Shaping a minibinder against the ribonuclease P protein

The target is the protein component of ribonuclease P from Acidobacteriota, part of the enzyme that trims the 5′ leader from precursor tRNA.

Target sequence: MPKSISLRKSQEFRTVYEKGKRLDGHFITVFVSPNHLDCHRLGITASRKVSLRAVDRNRLKRLIRETFRLSEIVVSSTEKRYDWVINVKRSLLKVKLADSLKDFQRLISCLAIEEESKTYQAGQEKP

The starting binder, 87 residues long: NKMEEIEKLFKEARKEAKKDKLASRILDALIEIAQDIQEKGGASSEEIEIFESFVQGLIKRIRKMRDSRRKEKALELLEEILEKLKQ

The predicted pose of the binder on its target:
């Protein structure tokens, strides 16, 4: 039973890309933006630059869905919910769930530290 | 050694949690990470943090289940893992 649903609309992806925080990992890039919903939403991009074979791209999307699903046991510890867009990198082709999970956890830890030290500050400029 | 003991405890917890698909998949991943750590000869602080985060999440999940002998055993094993991670 998923605790999250998929992003479907192009505008939903664009909003996360434009307003979300970018977290860059070894195998993935994560864009994340707070939402005002009761669930997380997930979108995954695997471009032809990663692989020309659709079977490869679909396998990578399944790997990221599994990574995200397992990680919900960790991320759902707070009441905040987010829209997530995850872009896969070519390096993901050669690794397993454990590696994907380690990369995602590294990025989530960075997000958690930042959330604890800051109040909401959307639209704020820094020198 | 310590990581070998932790791997064994994950495998025992895996057996107790076999009916919970999500818990089983998480434990399978943690077992794989523990095996990789043993092959390379040491755990990074990042890998220890992963173990702690997921084990704490599993404990919270399992505490919400109906009381049973399997639930009690799984919690006991997971709490032992946390204790060993602190050593």
């Amino acid at each position: 039973m998923p605790k999250s649903i998929s992003l479907r609309k192009s505008q939903e992806f664009r909003t996360v890309y434009e307003k979300g925080k970018r977290l860059d990992g070894h195998f993935i890039t994560v864009f994340v933006s707070p939402n005002h919903l009761d669930c997380h939403r997930l979108g995954i991009t695997a471009s032809r630059k990663v692989s020309l074979r659709a079977v490869d791209r679909n396998r990578l999307k399944r790997l990221i869905r599994e990574t995200f699903r397992l990680s919900e046991i960790v991320v759902s510890s707070t009441e905040k919910r987010y829209d997530w867009v995850i872009n896969v990198k070519r390096s993901l082709l050669k690794v397993k769930l454990a590696d994907s999970l380690k990369d995602f956890q590294r990025l989530i830890s960075c997000l958690a530290i930042e959330e604890e030290s800051k109040t909401y500050q959307a639209g704020q400029e820094k020198p | 050694n310590k990581m070998e003991e932790i791997e064994k405890l994950f495998k025992e917890a895996r057996k107790e949690a076999k009916k919970d698909k999500l818990a089983s998949r998480i434990l399978d991943a943690l077992i794989e990470i523990a095996q990789d750590i043993q092959e390379k000869g040491g755990a990074s602080s990042e890998e220890i943090e992963i173990f702690e985060s997921f084990v704490q999440g599993l404990i919270k999940r399992i505490r919400k289940m109906r009381d049973s002998r399997r639930k009690e055993k799984a919690l006991e094993l997971l709490e032992e893992i946390l204790e060993k991670l602190k050593q």

The site is mostly helical. One stretch of the target presents E66, R69, L70, S71, I73 and V74, and another presents L97, A98, L101, K102, Q105, R106 and S109, with K96 and S77 in adjoining loops. The binder meets it with its second and third helices. Every structure and every change in binding described here is a prediction, not a measurement. All swaps are made in the binder, each trial building on the running best and being compared with it.

What does K15E/E49S do to the starting design? It gives a predicted gain. Neither position 15, in the binder's first helix, nor position 49, in its third, holds a steady contact with the target before or after, so the contacts do not explain the result. Both swaps are carried forward.

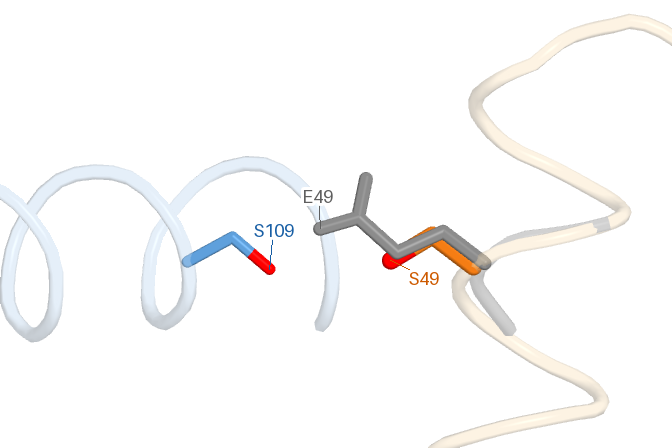
E49S near the target's S109, with the old side chain in gray, the new one in orange and target residues in blue. The close-ups each come from a single predicted structure, whose polar contacts are dashed; the description keeps to bonds found in a majority of the models.

How does I26V/K60R fare? The result is a predicted loss. In the second helix, V26 still rests against the target's L70 and I73, but with one carbon fewer than isoleucine. In the third, R60 forms a hydrogen bond to the backbone of I73, where lysine only grazed S77. That bond looks useful, so thinner hydrophobic packing is the likelier cost.

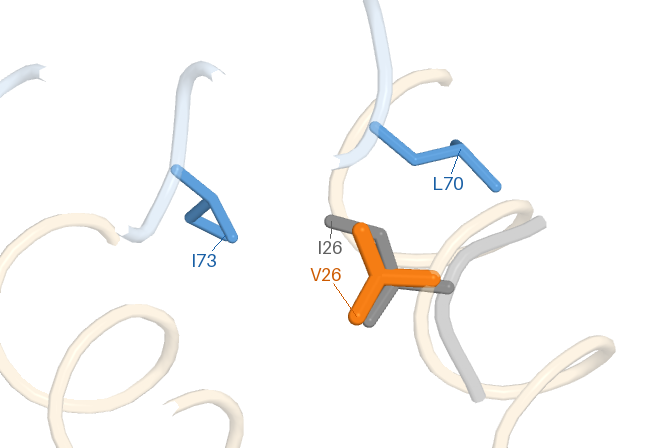
I26V beside the target's L70 and I73.

What follows from I33L/S53D? A large predicted loss follows. The binder's I33 lay against the target's A98, whereas leucine, branched differently, only skims A98 and K102. D53 keeps serine's contact with the target's V74 but sets a charge against a nonpolar side chain. Either swap could be responsible, and both are dropped.

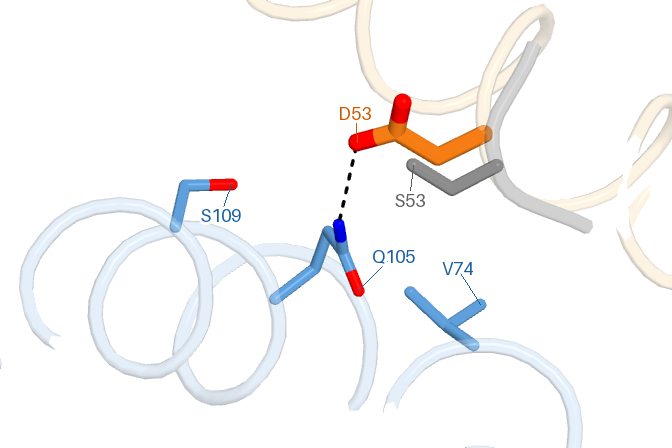
S53D with the target's V74, Q105 and S109.

What happens with E47R/R61K, both in the third helix? The predicted loss is large, and the binder can no longer be placed with confidence. E47 had formed a salt bridge with the target's K102, which arginine would be expected to repel. R61 had lain against the target's I73, and lysine may cover it less well.

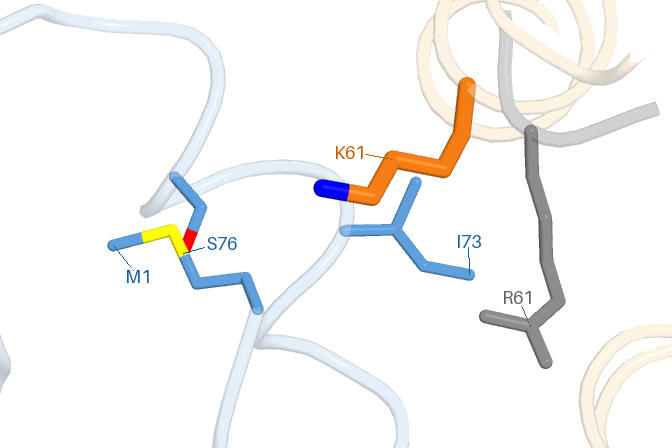
R61K with the target's M1, I73 and S76.

Where does R25N/S49K lead? It leads to a large predicted loss. R25 reached from the second helix to pair with the target's E66, while the short, neutral asparagine hardly meets E66 or L70. K49, like serine, finds no steady partner, which leaves the broken salt bridge as the plausible cause.

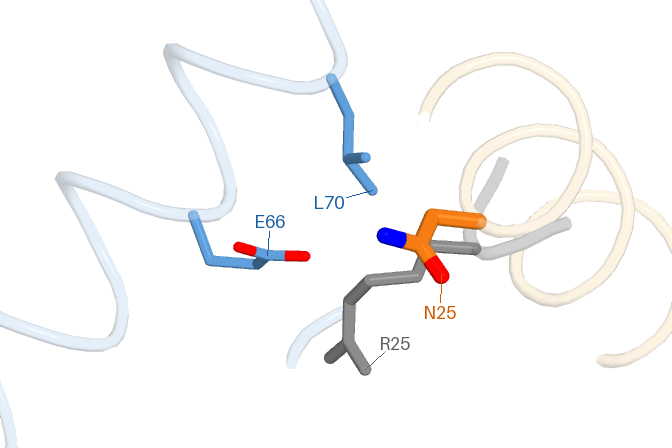
R25N with the target's E66 and L70.

What is the effect of I26S/E47D? This pair brings a large predicted loss. Small, polar S26 scarcely reaches the target's L70 and I73. D47 keeps the salt bridge to K102 but not glutamate's packing against it. The binder's L22 picks up I73, yet E32, F54 and R61 each give up a contact, suggesting that the interface as a whole has shifted.

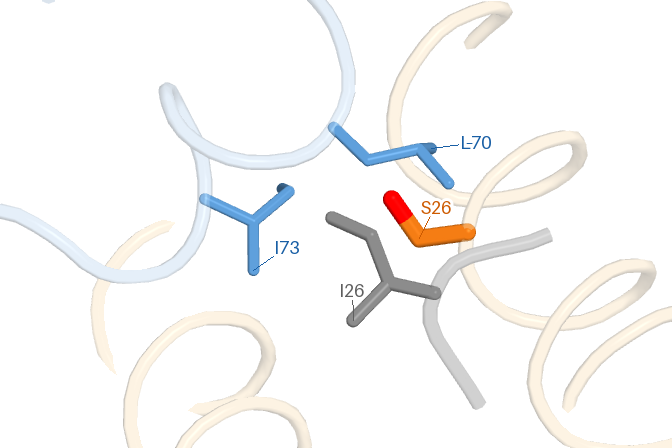
I26S beside the target's L70 and I73.

How does I50V/F51L compare? Predicted binding is essentially unchanged. V50 sits against the target's K102 and Q105 as isoleucine did, position 51 has no steady target contact either way, and the binder's S53 gains a hydrogen bond to Q105. The smaller side chains seem tolerated, but the running best stays as it is.

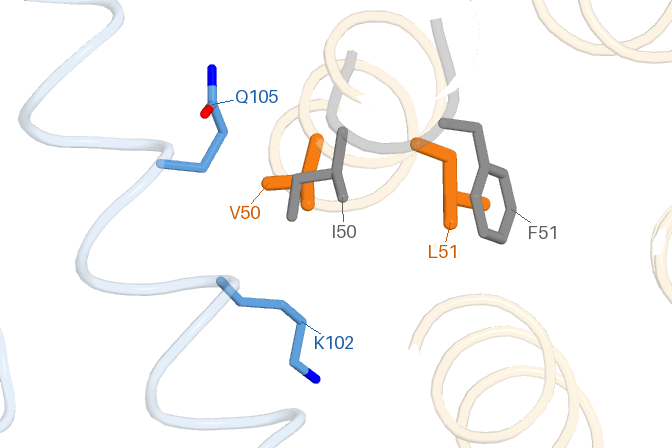
I50V and F51L with the target's K102 and Q105.

What comes of A29D/E32Q, both in the second helix? A large predicted loss comes of it, with no reliable placement of the binder. A29 lay just at the edge of contact with the target's L70, L97 and L101, where burying aspartate's charge should be costly. Neutral Q32 also cannot keep the salt bridge that E32 made with the target's K96.

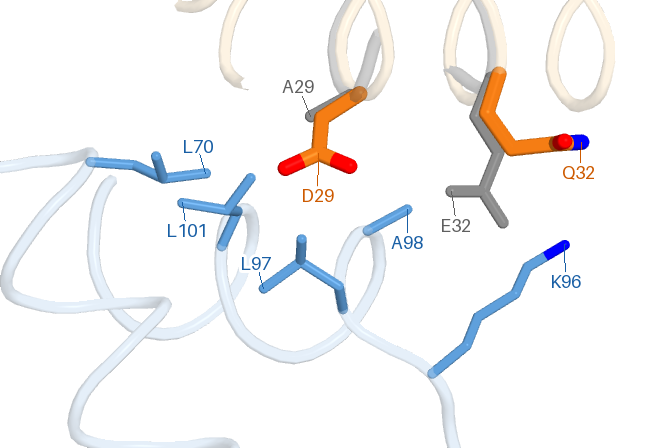
A29D and E32Q laid onto the earlier design's pose, with the target's L70, K96, L97, A98 and L101.

What does L22K/F54Y bring? The outcome is a large predicted loss, despite new polar contacts. K22 keeps leucine's contact with the target's L70, bonds to the backbone of R69 and pairs with E72. Y54 stays in phenylalanine's pocket among S71, I73, V74 and Q105, adding a hydrogen bond to S71 and trading L70 for L101. The binder's R61 leaves I73. Perhaps the new bonds fail to repay the cost of taking polar groups out of water.

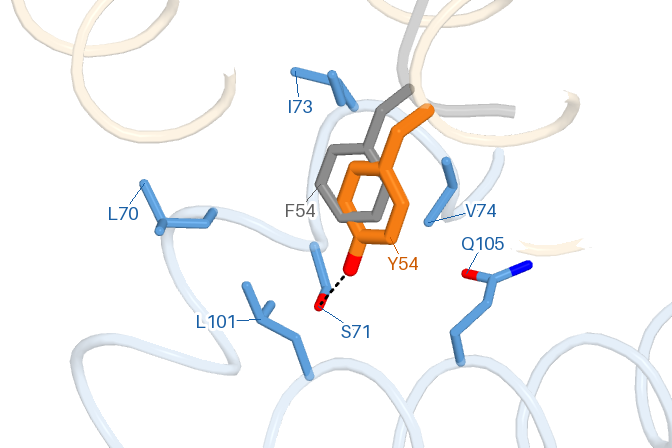
F54Y among the target's L70, S71, I73, V74, L101 and Q105.

How does the design respond to A29M/E46D? It shows a predicted loss. M29 reaches the target's L101, but the shorter D46, in the third helix, gives up glutamate's packing and salt bridge with R106 and only brushes K102. The binder's K40 also comes close to the like-charged K102, and F54 loses Q105. The damage cannot be pinned on one swap.

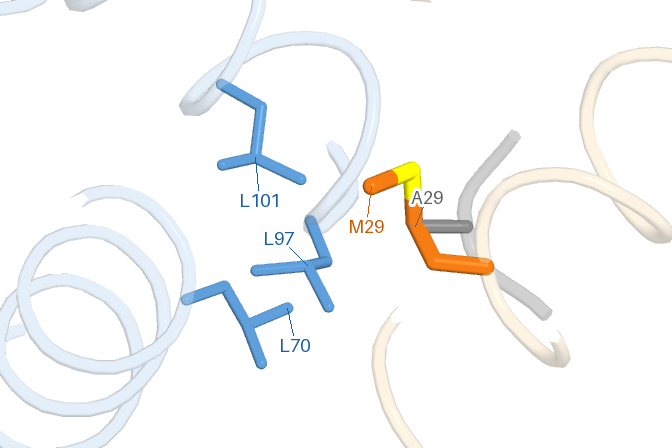
A29M with the target's L70, L97 and L101.

What about D36S/E46R? The answer is a predicted loss. D36 only just reached the target's A98, and serine makes no steady contact. R46 still lies along the target's R106, but opposite charges have become like charges, the more probable source of the loss.

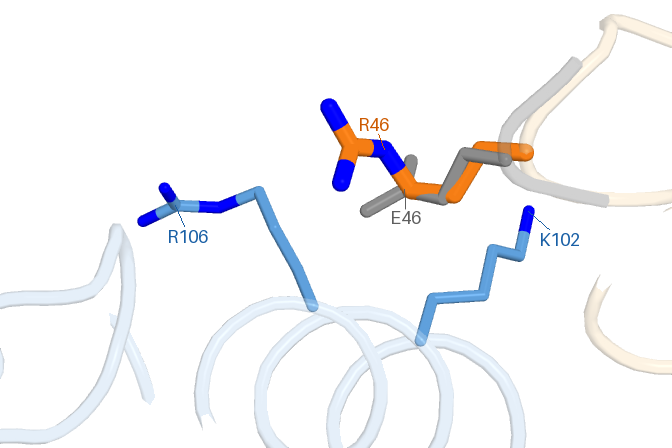
E46R with the target's K102 and R106.

What results from E46S/F54I? The prediction is a large loss, and the binder's position becomes uncertain. Serine has neither the reach nor the charge that E46 offered the target's R106. Isoleucine is hydrophobic, but probably cannot replace the broad ring that F54 spread across L70, S71, I73, V74 and Q105.

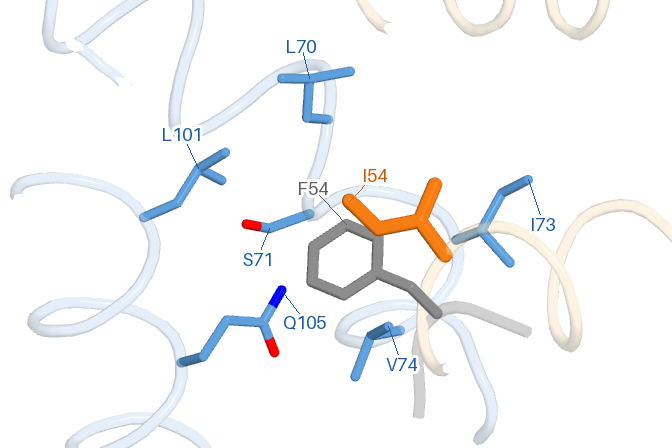
F54I among the target's L70, S71, I73, V74, L101 and Q105.

How does I26A/E46R turn out? It ends in a large predicted loss. R46 again lies against the target's R106 with no salt bridge, while A26 all but loses L70 and I73. The binder's F54 comes away from S71 and I73, and R61 from I73, although L22 moves onto it. Since E46R cost less alongside D36S, the shrunken side chain at 26 probably adds to the harm.

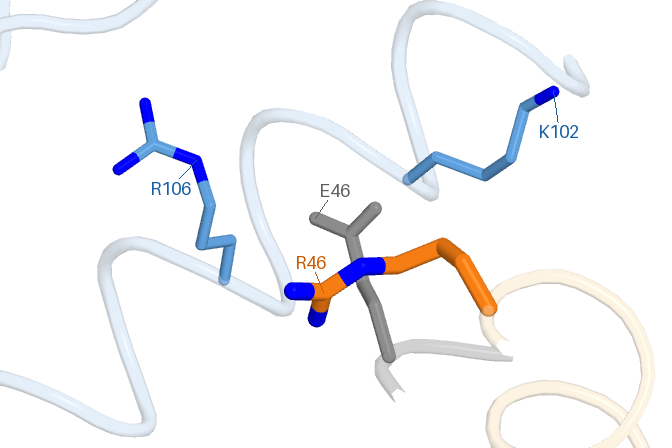
E46R near the target's K102 and R106.

What does A29V/K60R do? Here there is a predicted gain. Valine fits against the target's L97, A98 and L101, apparently filling space that alanine left open, though the binder's I33 slips off A98. R60 bonds to the backbone of I73 and lies against S77. K60R also appeared in the loss with I26V, so its partner swap matters and its own share is unknown. Both swaps are carried forward.

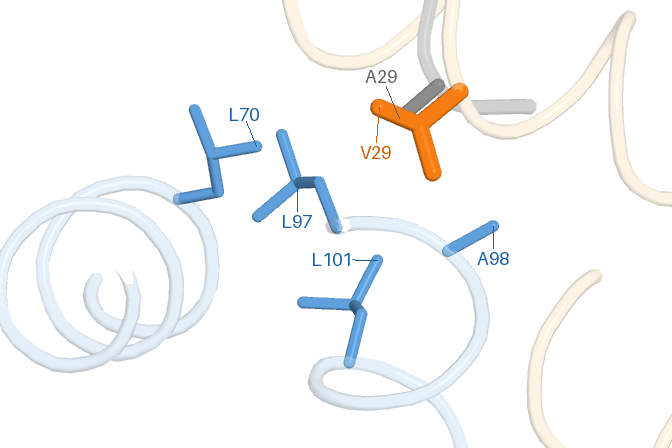
A29V with the target's L70, L97, A98 and L101.

What happens under R25Y/V29D? A large loss is predicted, with no dependable model of the complex. Tyrosine cannot make R25's salt bridge to the target's E66, and aspartate brings charge to the nonpolar patch of L97, A98 and L101 that V29 covered. Both trials with D29 have unsettled the binder, though neither tests it alone.

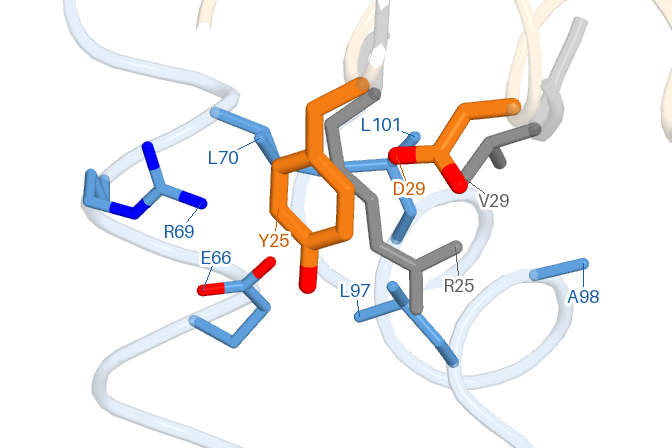
V29D and R25Y laid onto the earlier design's pose, with the target's E66, R69, L70, L97, A98 and L101.

Where does E46L/I50V leave the design? It yields a predicted gain. L46 forgoes the salt bridge but lies against both the target's K102 and R106, whose long carbon stems can accept a hydrophobic partner. V50 keeps K102 and Q105. The binder's I33 regains A98, and S53 bonds to Q105 as F54 leaves it. I50V made no difference alongside F51L, which points to leucine without proving it. Both swaps are carried forward.

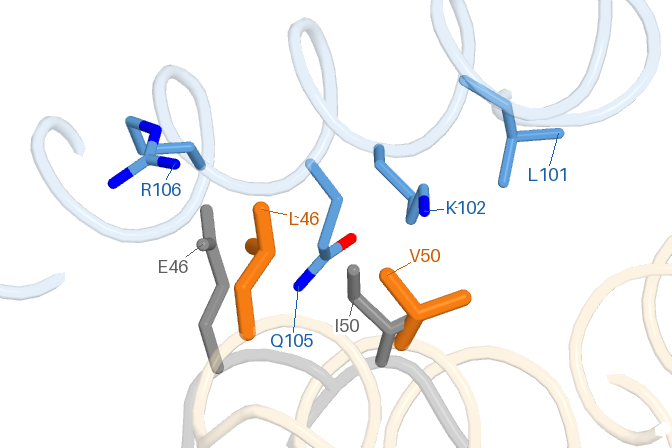
I50V and E46L with the target's L101, K102, Q105 and R106.

What is the effect of I33V/S53P? It produces a predicted loss. V33 retains the target's A98 and K102. P53 touches V74 and Q105 but lacks serine's hydrogen bond to Q105, and proline may distort the third helix. Consistent with that, the binder's L46 and E47 lose their packing on K102. Its D36 also nears the target's like-charged D99.

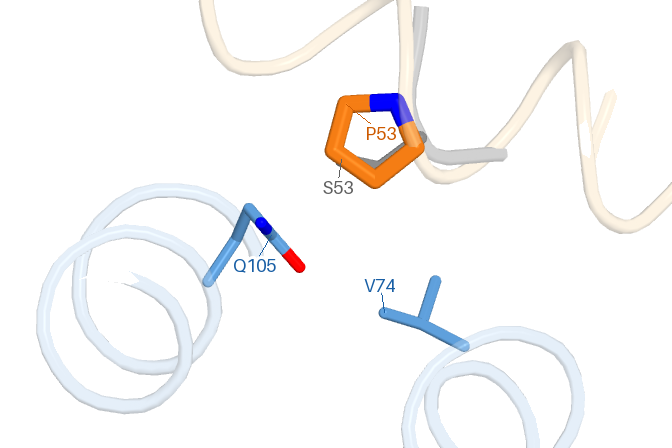
S53P with the target's V74 and Q105.

The best design overall carries K15E/A29V/E46L/E49S/I50V/K60R, with a confidently modelled interface and a large predicted gain over the start.

Its sequence: NKMEEIEKLFKEAREEAKKDKLASRILDVLIEIAQDIQEKGGASSLEISVFESFVQGLIRRIRKMRDSRRKEKALELLEEILEKLKQ

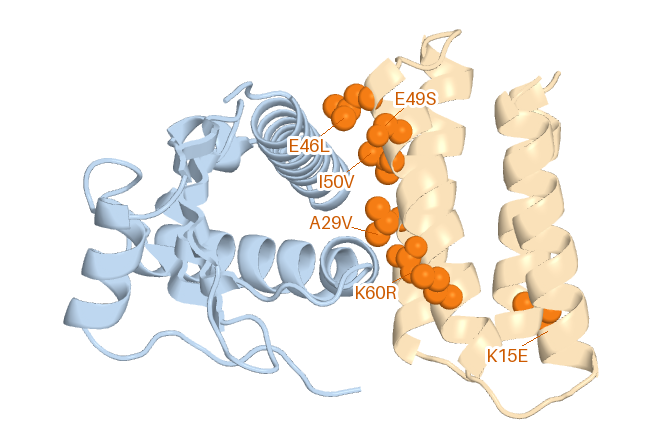
The final complex, with the target in pale blue, the binder in pale orange and the side chains that differ from the start as orange spheres.

Against this target, the predictions favor a close-fitting hydrophobic center. The binder's L22 and I26 cover the target's L70, with I26, L58 and R61 on I73, and the ring of F54 lies among S71, I73, V74 and L101. Compact valine at 29 and isoleucine at 33 suit the surface around A98, while leucine at 46 and valine at 50 suit the stems of K102, Q105 and R106.

Around that center, they favor complementary charges and hydrogen bonds: the binder's R25 with the target's E66, E32 and D36 with K96, E47 with K102, serines at 49 and 53 with Q105, and R60 with the backbone of I73. Because the swaps came in pairs, the warnings are inferences, but the predictions argue against shrinking I26, replacing F54, removing the charge at 25, placing aspartate at 29 or 53, putting proline at 53, and facing K102 or R106 with arginine.